The site on this DksA/TraR C4-type zinc finger protein, from an unclassified Parcubacteria group, poses a problem of mixed chemistry: small nonpolar patches lie among acidic and basic side chains, so a binder must cover the former while accommodating the latter. All structures and binding effects described here are computed predictions, and none has been measured.

Target sequence: MTPEQLEQFKKILAEEKSRIEKELSEIGQKNPKIEGNFNVRFPQYGQGKDENAQEVTEFEKNKALEASLEKRLNEIIETLKKIEKDGYGICQNCSSEIEKPRLKAMPTAALCSSCAKKI

The starting design, an 85-residue helical minibinder, is the first reference: QSEIEEILRQFEKFSDEFRERIYKLFKKAEEEEDEEEEEEGEEVLKVYRSIRNEFYRNLRDGDVEELLKKLPEFFKKMEELLKAQ

Computed backbone of the complex, before any changes:
């Protein structure tokens, strides 16, 4: 991996991280103690039965969305840490190098192709 | 609730399969030293990220019934990217 390629991956990941954090901030609030963790806000539209049912449905939608976005965010945070520590592109299971084509398609990949198939 | 989780699951599964196909495209481009094919894969990946961001925005801002109608359109857009190669 060349320094130029590594810097390109860092830029893509940082932009995606920022975008996901912005989206999470629209449906919840950042946890000040845990990076990449957000608390989903309960929406308030009114006091009627129809508004309360809508609020519960939207809250449940936002919790599912939050879970998905946080998973992506945490993968990015972990990948950026590996880049800083010179551990990027090493399979967490077998310690072999992850193929460059795989990293280009999946910058947050933590497993090589062989180990990913086993799980 | 379960509809939203299923929509997310379907999109994520499709996205994983799509990225596996892009990986194979990048692998072939590297083996053949084909810079044009590599550039095409990078462009496809950029458009994919834009589609993915649009999907999440629609999930956030839309309702479940509207998103169910749009889900096939997202899958079709992603398939067309691969066929344009």
């Amino acid at each position: 991996m060349t320094p130029e390629q590594l810097e390109q991956f860092k830029k893509i990941l940082a932009e995606e991280k920022s975008r996901i954090e912005k989206e999470l901030s629209e449906i919840g609030q950042k946890n000040p103690k845990i990076e990449g963790n957000f608390n989903v806000r309960f929406p308030q539209y009114g006091q009627g039965k129809d508004e309360n049912a809508q609020e519960v449905t939207e809250f449940e939608k936002n919790k599912a969305l939050e879970a998905s976005l946080e998973k992506r965010l945490n993968e990015i945070i972990e990948t950026l840490k590996k880049i800083e520590k010179d551990g990027y592109g090493i399979c967490q299971n077998c310690s072999s190098e992850i193929e460059k084509p795989r990293l280009k398609a999946m910058p947050t990949a933590a497993l090589c192709s062989s180990c990913a198939k086993k799980i | 609730q379960s509809e939203i989780e299923e929509i997310l699951r379907q999109f994520e599964k499709f996205s994983d399969e799509f990225r596996e196909r892009i990986y194979k495209l990048f692998k072939k481009a590297e083996e053949e030293e084909d810079e044009e094919e590599e550039e095409e894969g990078e462009e496809v990946l950029k458009v994919y990220r834009s589609i993915r961001n649009e999907f999440y925005r629609n999930l956030r801002d839309g309702d479940v019934e509207e998103l169910l109608k749009k889900l096939p359109e997202f899958f079709k857009k992603m398939e067309e990217l691969l066929k344009a190669q």

Its first two helices span two target patches, one around Lys61, Ala64, Leu65 and Ser68, the other from Glu99 to Met106. Each variant is made from the reference, the best design so far, and compared with it.

Tyr23Met + Arg49Lys + Arg60Met alters both helices. Binder Tyr23 hydrogen-bonds to target Glu99 and lies on Pro101 and Arg102; Arg49 grazes the target; Arg60 pairs with Glu26 and contacts Ile27, Lys61 and Leu65. The predicted interaction loses much strength against the reference. The binder docks differently, with Met23 on target Val56, Lys49 paired with Glu55 and Met60 on Asn31 and Pro32. No single edit can be blamed.

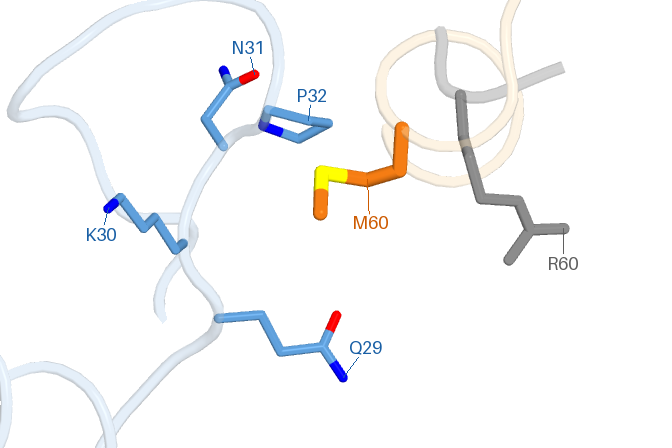
Arg60Met near target Asn31 and Pro32, with the old binder laid onto the new pose (old side chain gray, new orange, target residues blue). The close-ups each come from a single predicted structure, whose polar contacts are dashed; a bond that most other predictions lack is treated as absent in the text.

Glu30Gln neutralizes a first-helix residue resting on target Pro101. As a result, predicted affinity falls sharply. No reliable pose emerges. The acid may suit this basic stretch of the target, but its one packing contact does not explain so large an effect.

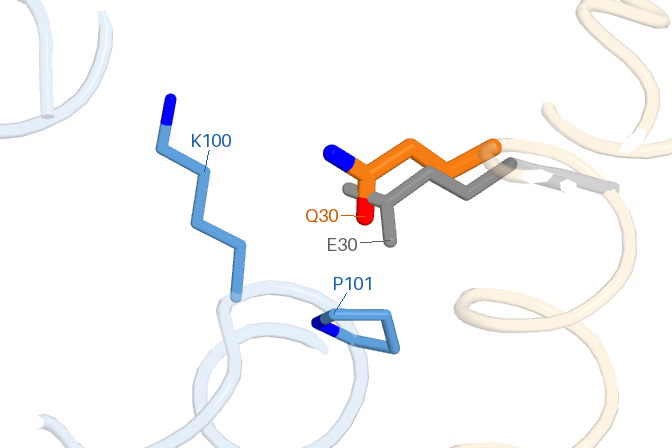
Glu30Gln near target Lys100 and Pro101, with the variant laid onto the earlier pose.

Glu5Phe + Arg60Tyr + Asp61Trp replaces the binder's partner for target Glu26 and two acids that brush Ala64 and Lys61. Computed affinity turns out far lower. Phe5 covers Ala64, Tyr60 hydrogen-bonds to the Glu26 backbone, and Trp61 hardly engages. The salt bridges from binder position 60 to Glu26 and from Glu20 to Arg102 disappear, and the added aromatics apparently do not compensate.

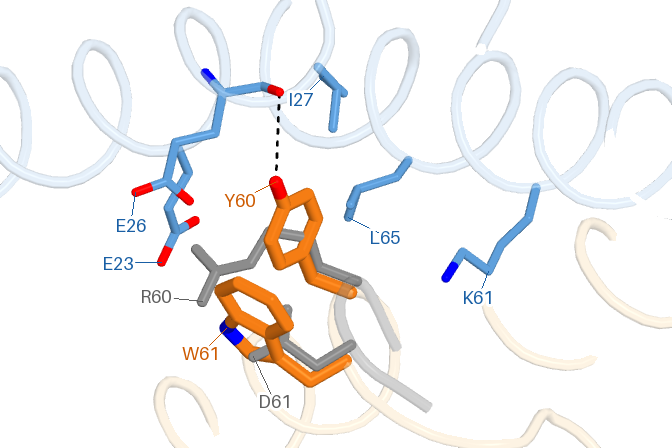
Arg60Tyr + Asp61Trp near target Glu26, Ile27, Lys61 and Leu65.

Ile4Phe + Tyr23Phe + Lys27Leu changes the first helix, where Ile4 touches target Lys61, Tyr23 and Lys27 make polar bonds to Glu99, and both lie on Pro101. In a word, the prediction is better. Phe4 stays on Lys61, Leu27 on Pro101, and Phe23 contacts Glu99, Pro101, Arg102 and Ser113. Nonpolar coverage may be worth more here than exposed polar bonds, though the credit cannot be divided. This variant becomes the reference.

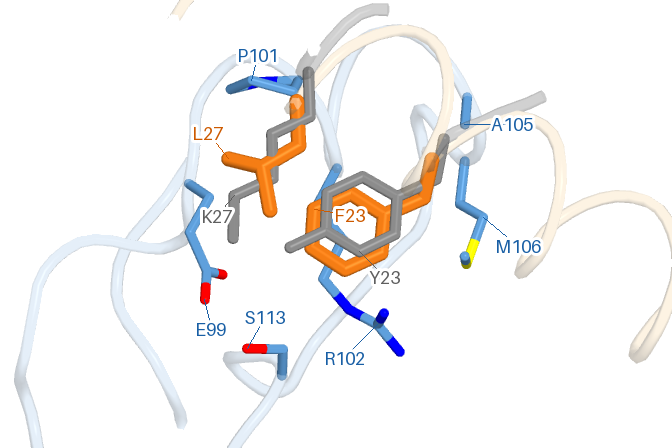
Tyr23Phe + Lys27Leu near target Glu99, Pro101, Arg102 and Ser113.

Leu8Tyr + Arg19Phe + Leu27Asp replaces first-helix residues lying on target Ala64 and Ser68, Met106, and Pro101, respectively. The model points to a probable large loss of affinity. No dependable pose is found. Tyrosine may crowd the helix face, or aspartate may sit poorly on proline beside target Glu99.

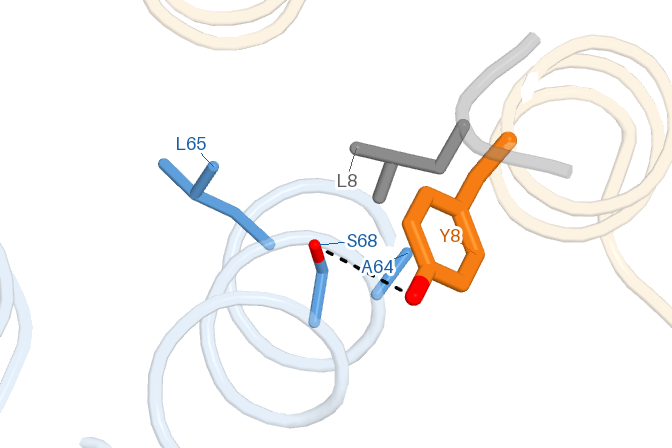
Leu8Tyr near target Ala64, Leu65 and Ser68.

Ser2Asp + Glu5Ile + Glu20Gln involves binder Ser2, which skims target Glu60 and Ala64, Glu5, now against Ala64, and Glu20, which pairs with Arg102 and touches Met106. The modelled interaction is much weaker than that of the reference. Asp2 has no lasting contact, while Ile5 and Gln20 only graze Ala64 and Arg102. The broken salt bridge is a plausible cause, though not an isolated one.

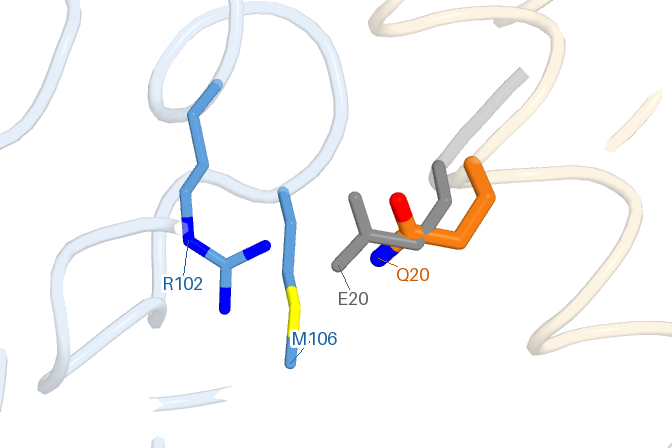
Glu20Gln near target Arg102 and Met106.

Phe4Gln + Leu8Phe + Ile22Pro alters first-helix contacts with target Lys61, Ala64 and Ser68, and Ala105. Expected affinity decreases steeply. The complex cannot be placed with confidence. Proline in mid-helix removes a backbone hydrogen bond and may distort the binding face, although the other edits could contribute.

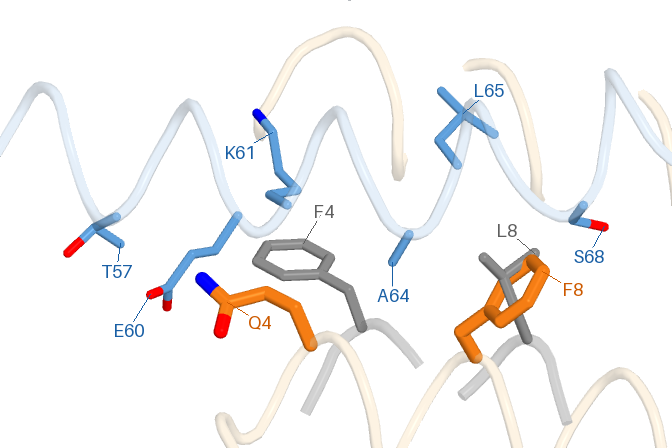
Leu8Phe + Phe4Gln near target Lys61, Ala64, Leu65 and Ser68.

Ser2Thr + Leu45Ala + Arg60Pro changes the marginal Ser2 and two second-helix residues: Leu45 on target Ala105, and Arg60, now paired with Glu23 and Glu26. Predicted affinity comes out far lower. No convincing pose results. Alanine offers less nonpolar surface, and proline both forfeits the salt bridges and may strain the helix end.

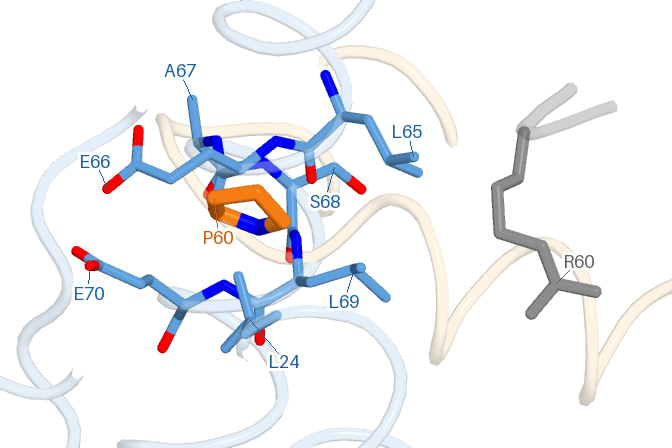
Arg60Pro near target Leu65, Ser68 and Leu69, with the variant laid onto the earlier pose.

Phe23Met replaces the binder ring lying against target Glu99, Pro101, Arg102 and Ser113. The computed effect is best summed up as neutral. Met23 keeps Pro101 and Arg102, suggesting that a flexible nonpolar chain suffices and that this substitution alone does not account for the first variant's result. The reference keeps Phe23.

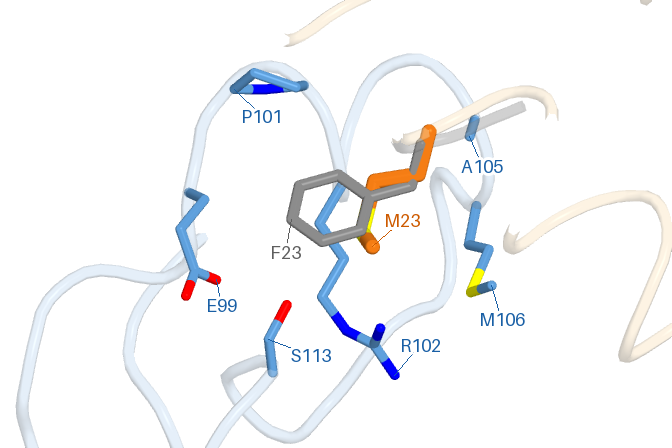
Phe23Met near target Pro101 and Arg102.

Glu12Asp shortens a first-helix acid that hydrogen-bonds to target Ser68. The prediction suggests no real difference in affinity. Asp12 scarcely reaches Ser68, so that bond probably contributes little. The edit is not retained.

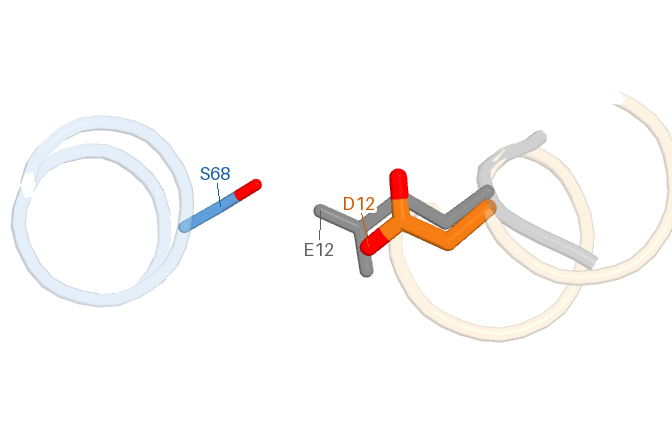
Glu12Asp near target Ser68.

Phe23Ile again replaces the ring over target Pro101 and Arg102. The predicted interaction loses strength against the reference. Ile23 touches Arg102 and Ala105 but not Pro101, and binder Glu20, Ile22 and Phe26 each lose a contact, although others form. Branching next to the backbone may deny isoleucine the reach of phenylalanine and methionine.

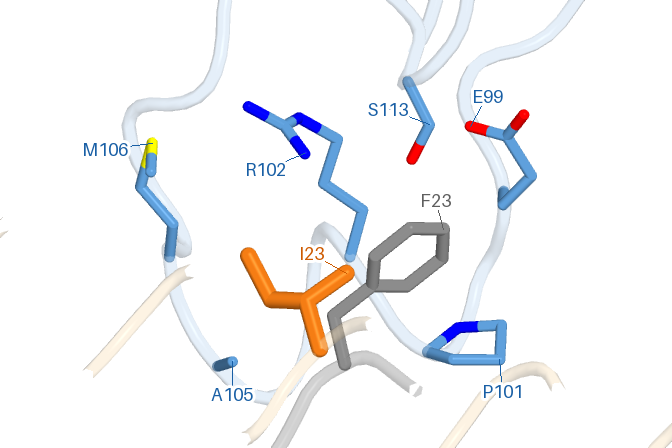
Phe23Ile near target Pro101, Arg102 and Ala105.

Glu20Gln + Phe26Trp + Glu38Asp alters the binder's salt bridges to target Arg102 and Lys104, and the ring covering Pro101, Lys104 and Ala105. Modelled affinity drops markedly as a result. Trp26 keeps those partners, but both bridges break, and binder Ile22 and Leu27 leave Ala105 and Pro101. Lost charge pairing and the larger ring are both possible causes.

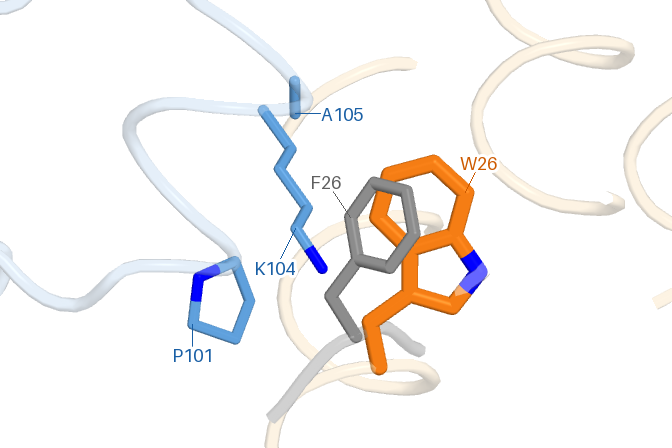
Phe26Trp near target Pro101, Lys104 and Ala105.

Glu5Tyr + Glu38Gln + Leu59Trp replaces binder residues that meet target Ala64, Lys104 and Leu65, respectively. Computed affinity turns out essentially unchanged. Tyr5 extends to Ala67, and Trp59 lies on Lys61 and Leu65 and hydrogen-bonds to the Lys61 backbone, while Gln38 gives up the salt bridge. Gains and losses may cancel, and the reference stands.

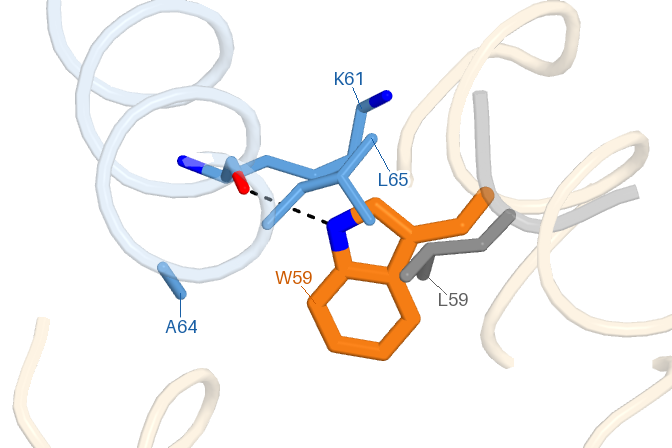
Leu59Trp near target Lys61, Ala64 and Leu65.

Arg52Asn removes a second-helix charge that pairs with target Glu16 but also lies against Arg72. The predicted verdict is neutral. Asn52 only brushes Arg72, so relief from like-charge repulsion may offset the lost salt bridge. The reference keeps Arg52.

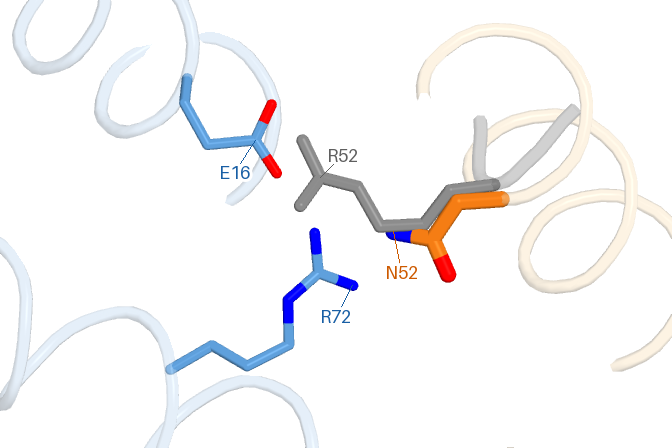
Arg52Asn near target Glu16 and Arg72.

Arg19Glu reverses the charge of a first-helix residue resting on target Met106. The model indicates a probable gain in affinity. Glu19 keeps that contact, and binder Phe23 now reaches Met106 too. No new salt bridge appears, but an acid may better complement a patch containing Arg102 and Lys104. This variant becomes the reference.

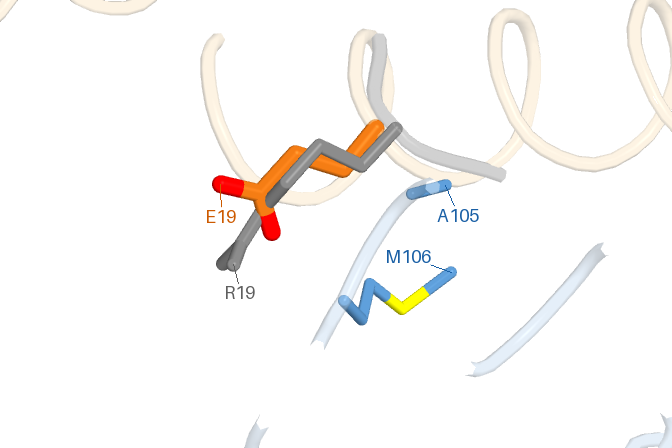
Arg19Glu near target Ala105 and Met106.

Glu17Arg + Val47Thr + Val64Pro changes one residue in each binder helix, none in steady contact with the target. The predicted interaction keeps the strength of the reference. The replacements also stay clear of the target, which probably explains their tolerance, and they are not carried forward.

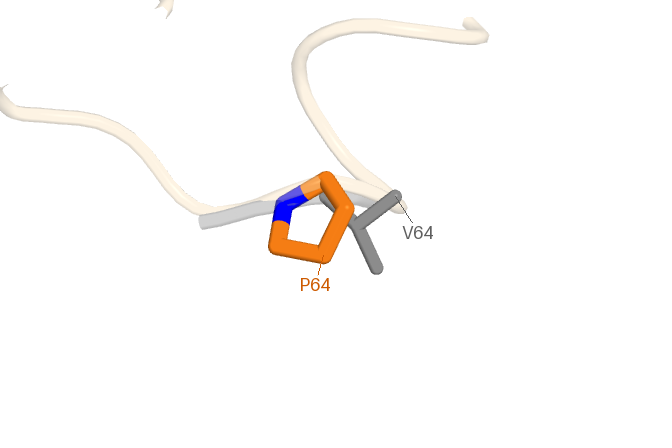
Val64Pro, with no target residue close enough to be drawn.

Asp16Arg reverses a first-helix charge that has no persistent target partner. Expected affinity holds. Arg16 finds no partner either, and binder Phe23 loses Met106, suggesting that this contact alone does not explain the gain from Arg19Glu. The reference is unchanged.

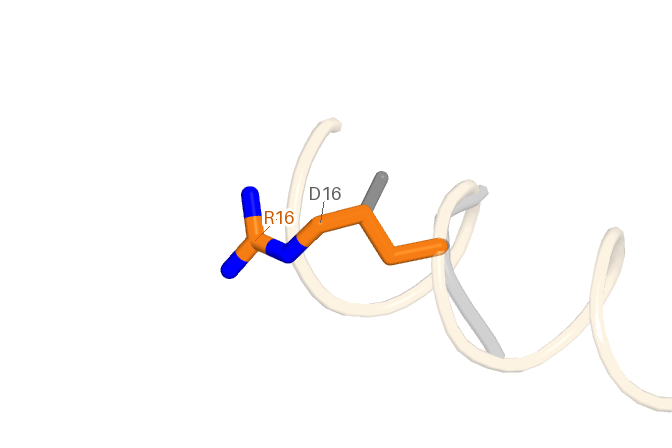
Asp16Arg, with no target residue close enough to be drawn.

Arg60Gln neutralizes the binder residue that pairs with target Glu23 and Glu26 and contacts Lys61 and Leu65. Predicted affinity comes out about the same. Gln60 hydrogen-bonds to Glu26, touches Ile27 and Leu65, and keeps the backbone bond to Lys61, so a long polar side chain appears sufficient. The reference keeps Arg60.

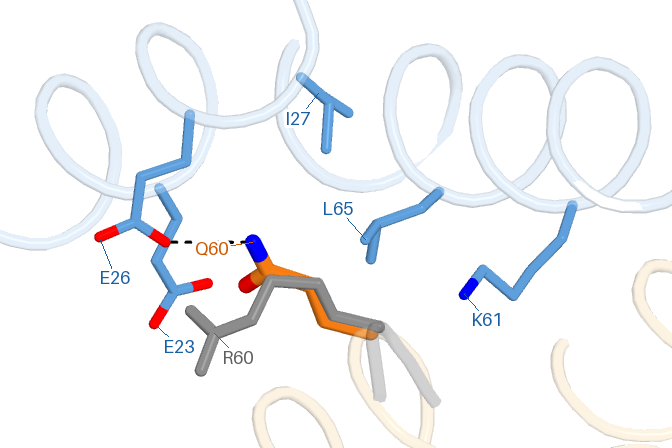
Arg60Gln near target Glu26, Ile27, Lys61 and Leu65.

The best design overall carries Ile4Phe + Arg19Glu + Tyr23Phe + Lys27Leu and is predicted to bind better than the start, with a confidently modelled interface: QSEFEEILRQFEKFSDEFEERIFKLFLKAEEEEDEEEEEEGEEVLKVYRSIRNEFYRNLRDGDVEELLKKLPEFFKKMEELLKAQ

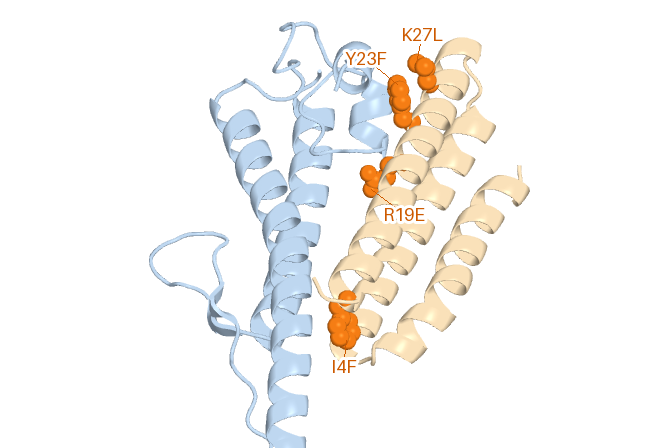
The final complex, with the target pale blue, the binder pale orange and side chains that differ from the start as orange spheres.

For the target's Pro101 to Met106 patch, the predictions favor a nonpolar face of binder Ile22, Phe23, Phe26, Leu27 and Leu45, with phenylalanine or methionine at position 23. They favor acids around it, at binder positions 19 and 30 and probably 20, opposite Arg102. On the other patch, the best model places Phe4, Leu8, Tyr56 and Leu59 along target Lys61 to Arg72, with arginine or glutamine serving at position 60 near Glu26. The polar bonds of binder Glu12 and Arg52, and perhaps Glu38, appear dispensable. The predictions disfavor isoleucine at position 23 and glutamine at 30. Less certainly, because these edits occur only in combinations, they also disfavor glutamine at 20, aromatics at 8 and prolines in the two binding helices.